# Mutating a minibinder against YlbF

The target is YlbF from Alicyclobacillus, a cell fate regulator of the YheA/YmcA/DUF963 family. The site is mostly helical, with leucines, isoleucines and a methionine set among acidic and polar side chains.

Target sequence: MNSPKPVDMVELLSLTEELADAILESDEVKAYQEAEAKLQNNPKARKLLQQFQDLTEQIAELQARGVPAIHMANMLKTLESVKQELDSEPEAVLLQKSAENVENLLEQIGKQMARPLTEPYTFKKD

The binder has 65 residues, arranged as an N-terminal loop and two helices joined by a long linker.

Starting binder: QSLFSFGFFPAMSLKEALIDWLLNLAPNRISNSKDDDGDDDDVLEEFIRALRSQKNEARAAAASQ

Predicted complex (target, then binder):
Amino acid sequence: MNSPKPVDMVELLSLTEELADAILESDEVKAYQEAEAKLQNNPKARKLLQQFQDLTEQIAELQARGVPAIHMANMLKTLESVKQELDSEPEAVLLQKSAENVENLLEQIGKQMARPLTEPYTFKKD
Amino acid sequence: QSLFSFGFFPAMSLKEALIDWLLNLAPNRISNSKDDDGDDDDVLEEFIRALRSQKNEARAAAASQ
Repeated sequence: MNSPKPVDMVELLSLTEELADAILESDEVKAYQEAEAKLQNNPKARKLLQQFQDLTEQIAELQARGVPAIHMANMLKTLESVKQELDSEPEAVLLQKSAENVENLLEQIGKQMARPLTEPYTFKKD
Repeated sequence: QSLFSFGFFPAMSLKEALIDWLLNLAPNRISNSKDDDGDDDDVLEEFIRALRSQKNEARAAAASQ
């Protein structure tokens, strides 16, 4: 009779799903989803966002192909200009801020979970 | 890079991405424990406890803010 050492994979996966659900229901993620919905109602911001994404993808692809930066200078200037216009749209600013808040929440969760595995005591140590 | 990079947020797969991200936070037991060191269960138990604690903190933040 094997004496199974309980690595409770069922509990691990269940808690992981429950935490993901709790994160999705957080104020931070709700604010992000609301900001995204508001941005969809601003055609100018939506268009600028599409331009930003397209340019970012094009620049990344050219960089991966080894295209010299001098050949991308106009694209980079356009990207900077699109970013400046996005920074003038309230819905885009709200989306960026809410995205940063979600990232901060996730970073904090990740640090808290790593702490019990390496340094359970948070007092300064050597 | 970021799950929440400005501009694109895959709404249909956000839960799946969060689950994957959370599972990748688990220590690399499989890669670090090529041999059975005997501590994998203790670390996984501690990770499960951390998951439970962080779930509660995330829900409290959602409710109060």

Every structure and outcome here is predicted, and none has been tested by experiment. Each candidate mutates the best design so far, the incumbent, and is compared with it. Mutated positions always belong to the binder.

## F4→N and F47→A

This candidate ranks worse than the starting design and is dropped. Loop residue F4 normally lies against target Y32, A99, V102 and L106, while F47 in helix 2 covers target L12 and M113. Without the rings, the binder cannot be placed reliably. Lost hydrophobic burial is the likely cause, though either mutation could be responsible.

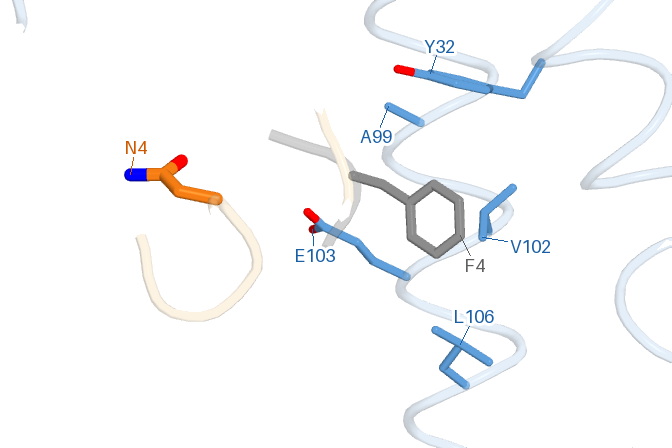
F4→N laid onto the earlier pose near target Y32, A99, V102 and L106, with the old side chain gray, the new one orange and target residues blue. Here and below, any dashes link polar atoms that lie close in one sampled model; the discussion ignores those that don't recur across predictions.

## G7→Y and I48→M

The ranking hardly moves, so the incumbent stays. In the loop, the backbone hydrogen bond from G7 to target Q53 gives way to a tyrosine that only grazes target Y32 and Q53. In helix 2, the longer methionine keeps isoleucine's contacts with target E11 and L12 and adds L15. A loss and a gain may be cancelling.

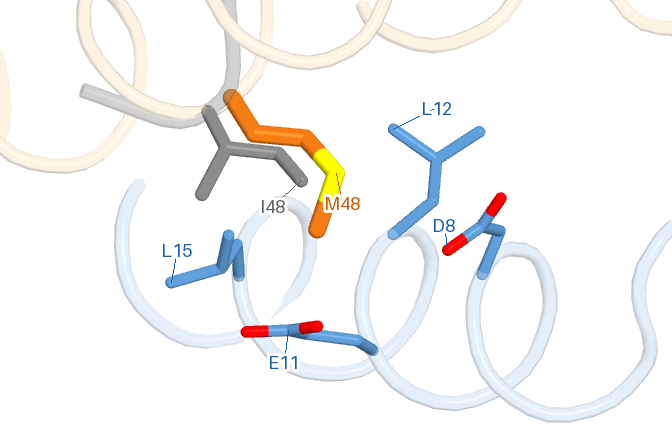
I48→M beside target D8, E11, L12 and L15.

## K15→M and A62→K

The calculation strongly disfavors this pair, and it is rejected. K15 in helix 1 forms salt bridges with target E17 and D21 and leans on L24. Methionine has similar reach but no charge, and the mutant's position on the target becomes uncertain. Since A62, late in helix 2, has no steady contact to lose, I suspect the missing salt bridges, although the mutations are not separated.

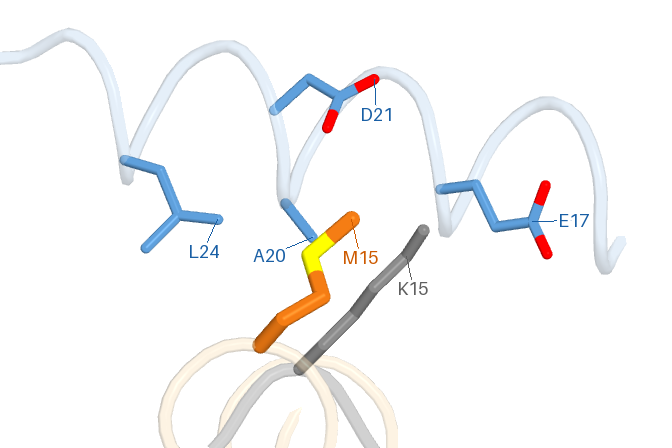
K15→M with target E17, A20, D21 and L24.

## F6→L and K55→Y

Predicted binding is essentially unchanged, and neither mutation is kept. F6 rests on target F52 and Q96, whereas leucine finds no lasting partner; nearby, binder F8 picks up target Q53. In helix 2, tyrosine gives up the salt bridge from K55 to target E18 but lies against E18 and A22. Both original interactions appear replaceable.

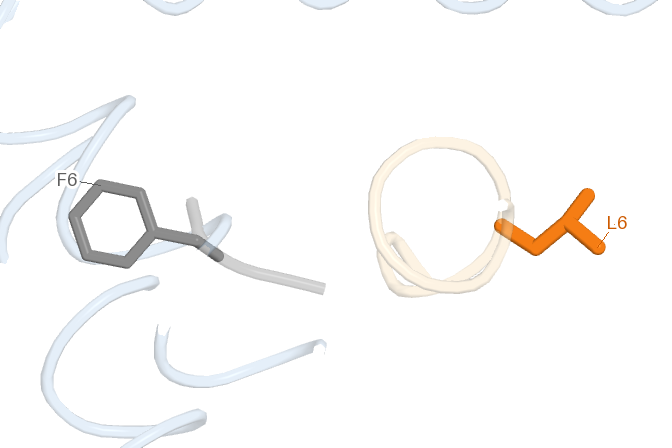
F6→L, with the old binder laid onto the new pose and no target residue close enough to draw.

## L3→V and K55→A

Together these are predicted to stabilize the complex, and the candidate becomes the incumbent. L3 in the loop only brushes target L106, and valine makes no steady contact. A55 still touches target E18, without the salt bridge. Binder R52 gains target L15, but binder S2 loses its hydrogen bond to target E103, and binder V43 and E46 leave target L117. These contacts do not explain the improvement, and neither mutation can be credited alone.

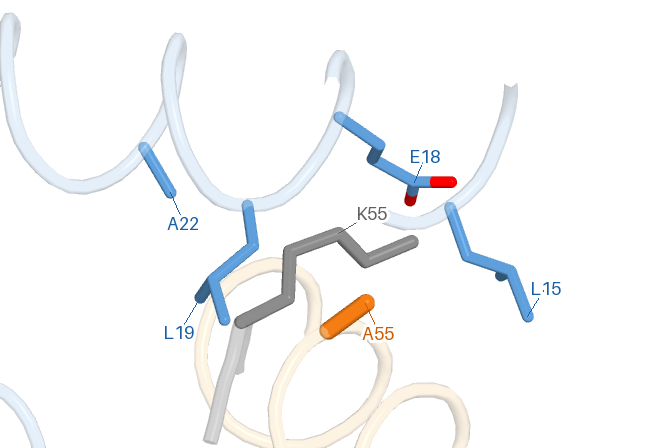
K55→A among target L15, E18, L19 and A22.

## R29→L

This mutation ranks level with the incumbent and is set aside. R29, in the linker, has no regular partner on the target. Leucine reaches target A114, while binder V3 gains target L106 and binder L51 loses target L19. A small hydrophobic contact from a flexible linker seems to be worth little.

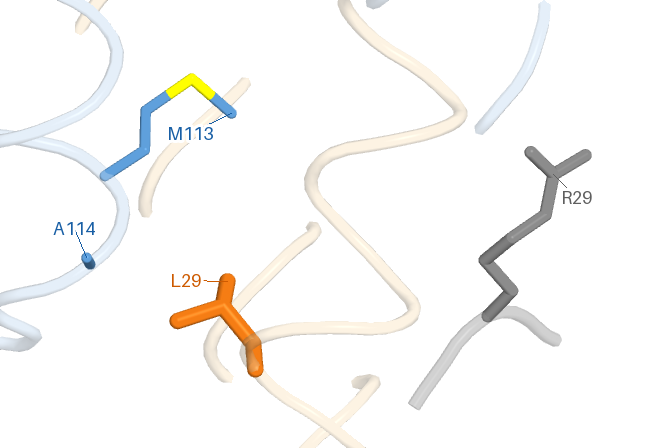
R29→L near target M113 and A114, with the old binder laid onto the new pose.

## L18→F

The candidate is predicted to bind more tightly and takes over as incumbent. L18 in helix 1 sits against target I23, L24 and L106. Phenylalanine keeps these and extends to target A20, V29 and V102, which suggests that the ring fills a hydrophobic pocket leucine leaves partly empty. Binder S2 also recovers its hydrogen bond to target E103, though binder L14 loses target L24. With only one mutation, the gain belongs to F18.

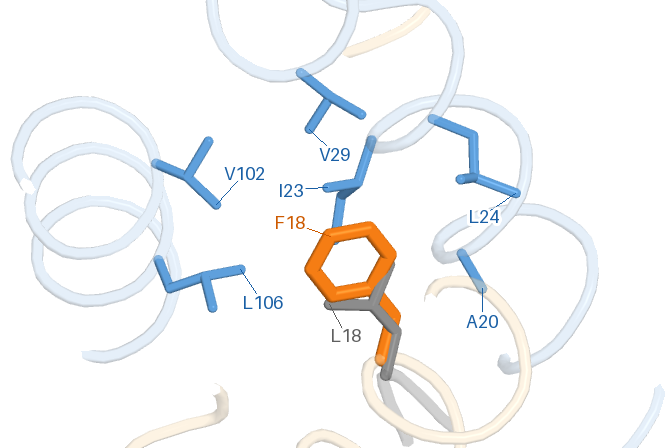
L18→F surrounded by target A20, I23, L24, V29, V102 and L106.

## L51→Y

Here predicted binding is much weaker, and the mutation is discarded. L51 in helix 2 nestles among target L15, T16, L19 and M113. Tyrosine keeps L15 and M113 but trades T16 and L19 for L12. The pose shifts, and distant binder residues F6 and F8 lose contacts. A rigid ring with a polar tip is probably more than this space can take.

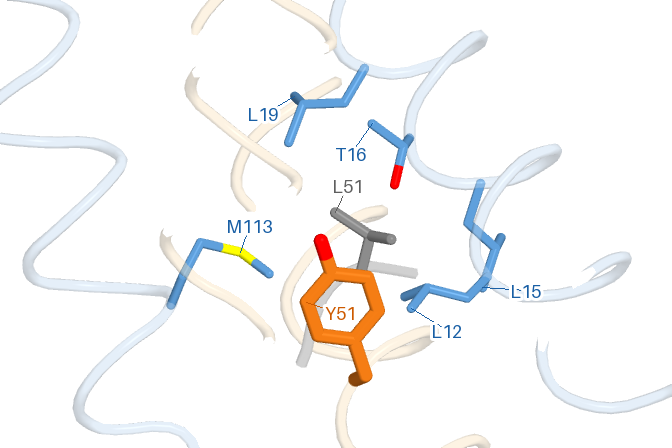
L51→Y among target L12, L15, T16, L19 and M113.

## G7→Y and E57→R

This pair is predicted to destabilize the complex, so the incumbent stands. G7 now has only slight contact with target Q53, and tyrosine merely skims target L49 and Q53. E57 in helix 2 has no steady partner, and arginine only brushes target Q112, L117 and P120. Meanwhile binder F6 loses target E57 and A60, and binder F8 loses target F52. Replacing the flexible glycine may disturb the loop, but it cannot be blamed alone.

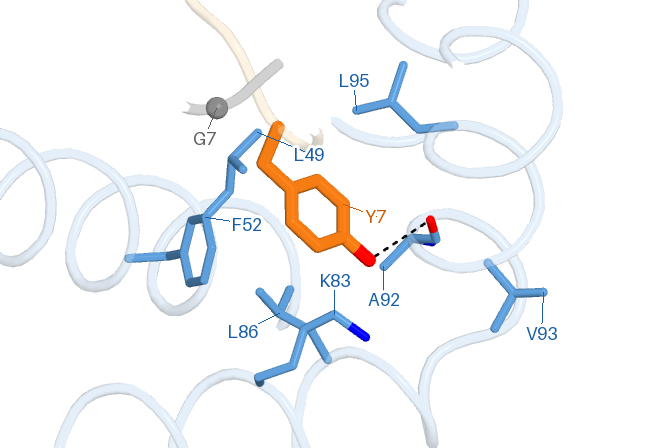
G7→Y with nearby target residues including L49, F52 and L95.

## L51→M

The calculation has no real preference, and leucine stays. Methionine holds target L15, T16 and M113 and lets go of L19. Set against the tyrosine result, this suggests that the helix 2 site accepts a flexible chain of roughly leucine's size, and that the L19 contact is dispensable.

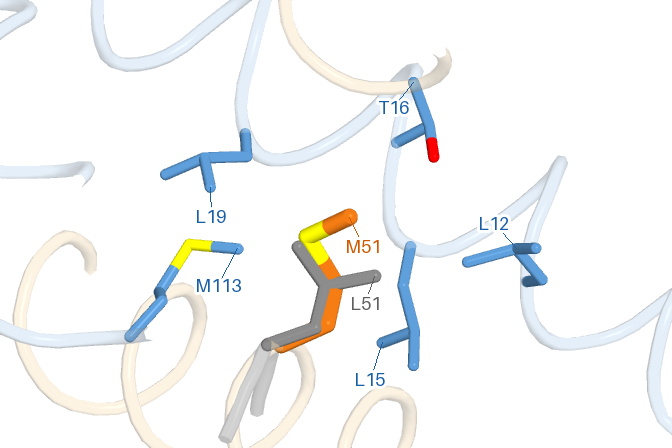
L51→M beside target L12, L15, T16, L19 and M113.

## E46→M and I48→V

These helix 2 mutations leave the ranking about where it is and are not carried forward. Position 46 only grazes target L117, whether charged or nonpolar. The shorter valine keeps target L12 but gives up isoleucine's contacts with D8 and E11, and binder F8 loses a backbone hydrogen bond to target Q53. Those polar contacts appear to carry little weight here.

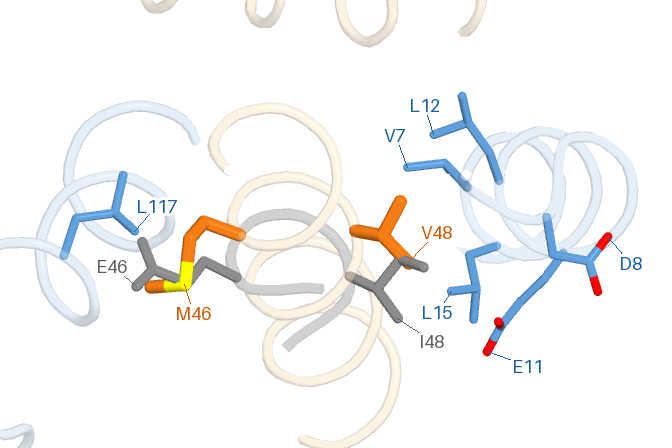
I48→V and E46→M, with target D8, E11, L12, L15 and L117 among the residues drawn.

## F6→R and F9→V

Predicted binding holds steady, and the incumbent is retained. F6 lies along target T56, E57 and A60, which arginine touches only lightly. F9 spans target L39, R46, L49, Q53 and L95, with a backbone hydrogen bond to Q53; valine keeps just the packing against L49 and Q53. New contacts from binder F8 to target K83 and from binder L14 to target L24 may compensate for the lost loop rings.

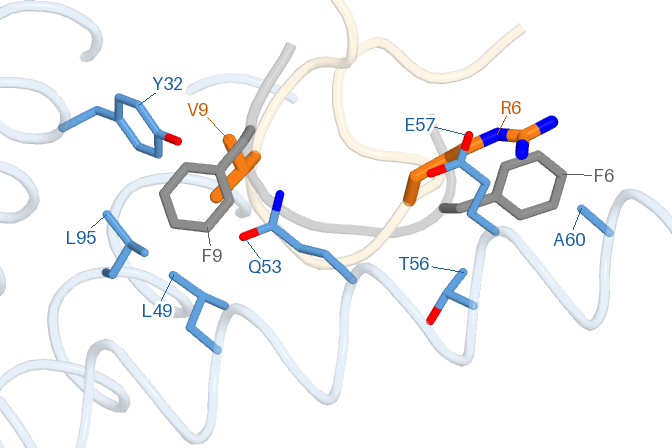
F9→V and F6→R near target L49, Q53, T56, E57 and A60.

## W21→L and R59→F

The candidate ranks far worse and goes no further. W21 in helix 1 spreads across target L106, I109 and G110, where glycine's lack of a side chain leaves room for a broad ring. R59 in helix 2 only brushes target E18 and A22. With both replaced, the predicted placement is unreliable. Losing the indole is the more obvious explanation, but removing a positive charge near an acidic surface could contribute.

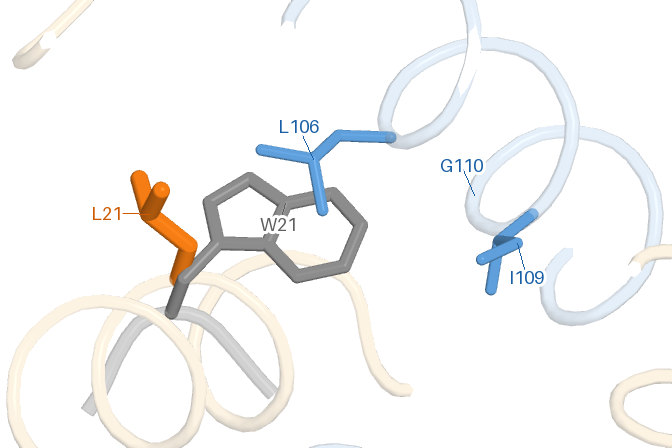
W21→L against target L106, I109 and G110.

## I19→Y and L51→I

A large destabilization is predicted, and the pair is dropped. In helix 1, I19 touches target T16, and tyrosine adds E17. I51 contacts target L15, T16 and M113 and loses L19, just as the tolerated methionine does. Yet the pose shifts, and binder F4 leaves target Y32 and A99. The bulk of Y19 or the β-branching of I51 could be displacing the helices.

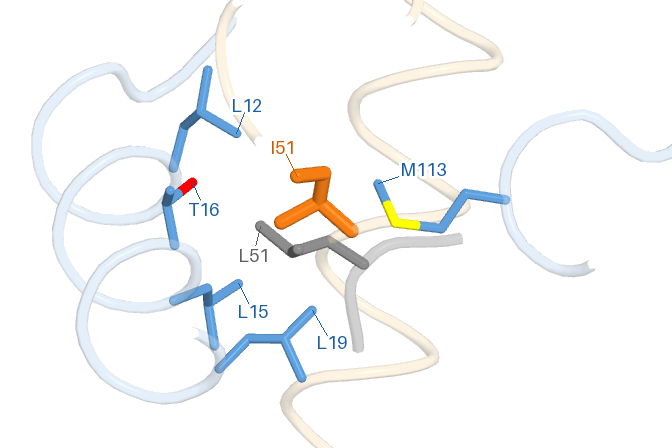
L51→I with target L12, L15, T16, L19 and M113.

## I48→M and A58→V

The calculation favors this helix 2 pair, which becomes the incumbent. M48 keeps target E11 and L12 and exchanges D8 for the hydrophobic L15. A58 scarcely reaches target L19 and A22, whereas valine settles against A22 and I109. Binder R59 gains a salt bridge to target E25, although binder S2, V3 and F4 lose contacts. Fuller nonpolar packing is a plausible reason. M48 brings no net gain in its earlier pairing with Y7, but neither it nor V58 is tried alone.

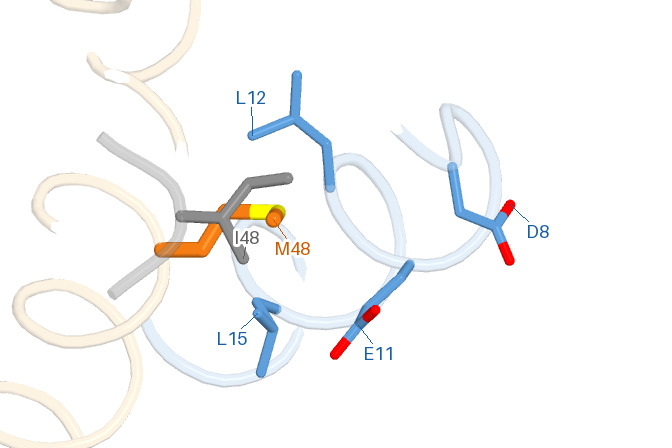
I48→M near target D8, E11, L12 and L15.

## F9→T and R52→N

There is no appreciable change in predicted binding, so both are left behind. In this incumbent, loop residue F9 rests on target Q50; threonine only skims target Y32 and E36. In helix 2, R52 forms a salt bridge with target E11 and lies against L15, while asparagine keeps only a faint touch on L15. Neither the ring nor this salt bridge looks essential.

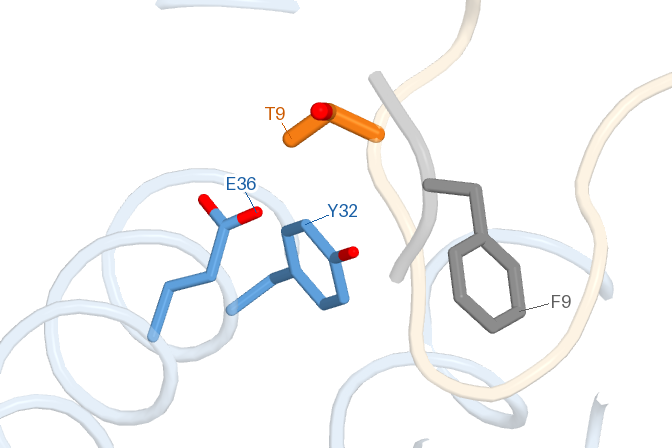
F9→T near target Y32 and E36, with the old binder laid onto the new pose.

## F6→P and L25→Q

Predicted binding is stronger, and both mutations are kept. F6 now only grazes target Y32, whereas proline sits against target T56 and E57. In helix 1, L25 makes slight contact with target G110 and M113, and glutamine lies more firmly on M113. Binder S2 and V3 gain hydrogen bonds to target E103, although some contacts go, including binder W21 with target I109. Proline may steady the loop by restricting its backbone, but its share cannot be separated from glutamine's.

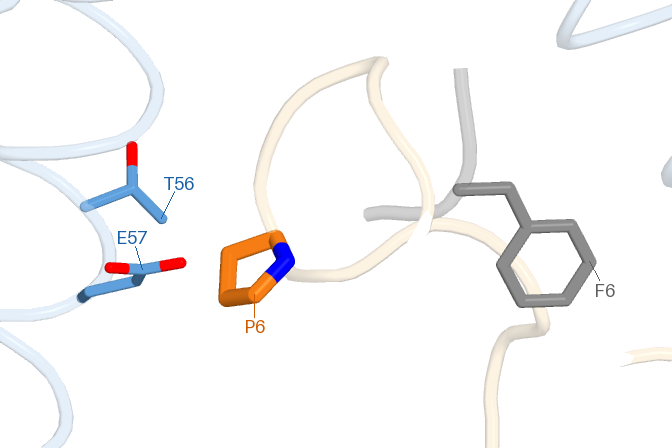
F6→P beside target T56 and E57, with the old binder laid onto the new pose.

## The resulting design

The best design carries L3→V, F6→P, L18→F, L25→Q, I48→M, K55→A and A58→V. It ranks far better than the start, and its interface is predicted with confidence.

Final binder: QSVFSPGFFPAMSLKEAFIDWLLNQAPNRISNSKDDDGDDDDVLEEFMRALRSQANEVRAAAASQ

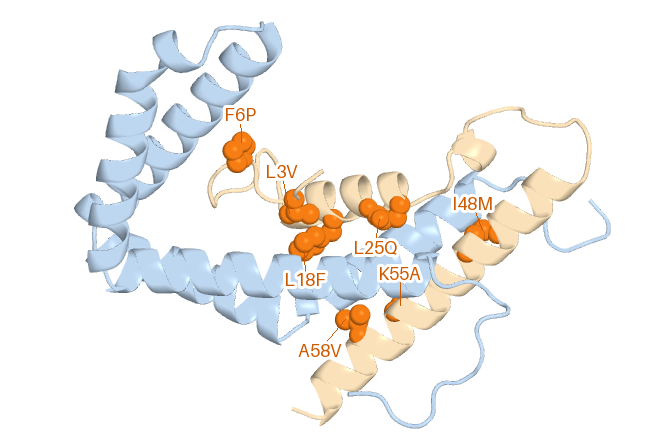
The whole final complex, with the target pale blue, the binder pale orange and side chains that differ from the start as orange spheres.

## What YlbF wants from a binder

The predictions favor well-fitted hydrophobic side chains along both helices. The clearest case is phenylalanine at binder position 18, in the pocket lined by target A20, I23, L24, V29, V102 and L106. Position 51, against target L15, T16 and M113, suits leucine or methionine.

Evidence from paired mutations supports keeping binder F4 by target Y32 and V102, W21 on target L106, and F47 on target L12 and M113. It also supports a positive charge at binder position 15, facing target E17 and D21, and the combination of M48 and V58 in helix 2. The binder's salt bridges from positions 52 and 55 appear optional.

The N-terminal loop is more forgiving at positions 6 and 9, where aromatic rings are not required. In the best model it carries P6 and is held by hydrogen bonds to target Y32, Q53 and E103.

The calculations argue against tyrosine at position 51 and against combining Y19 with I51, both of which shift the pose. Tyrosine at position 7 brings no benefit in either pairing, and every candidate that removes F4, K15, W21 or F47 is disfavored.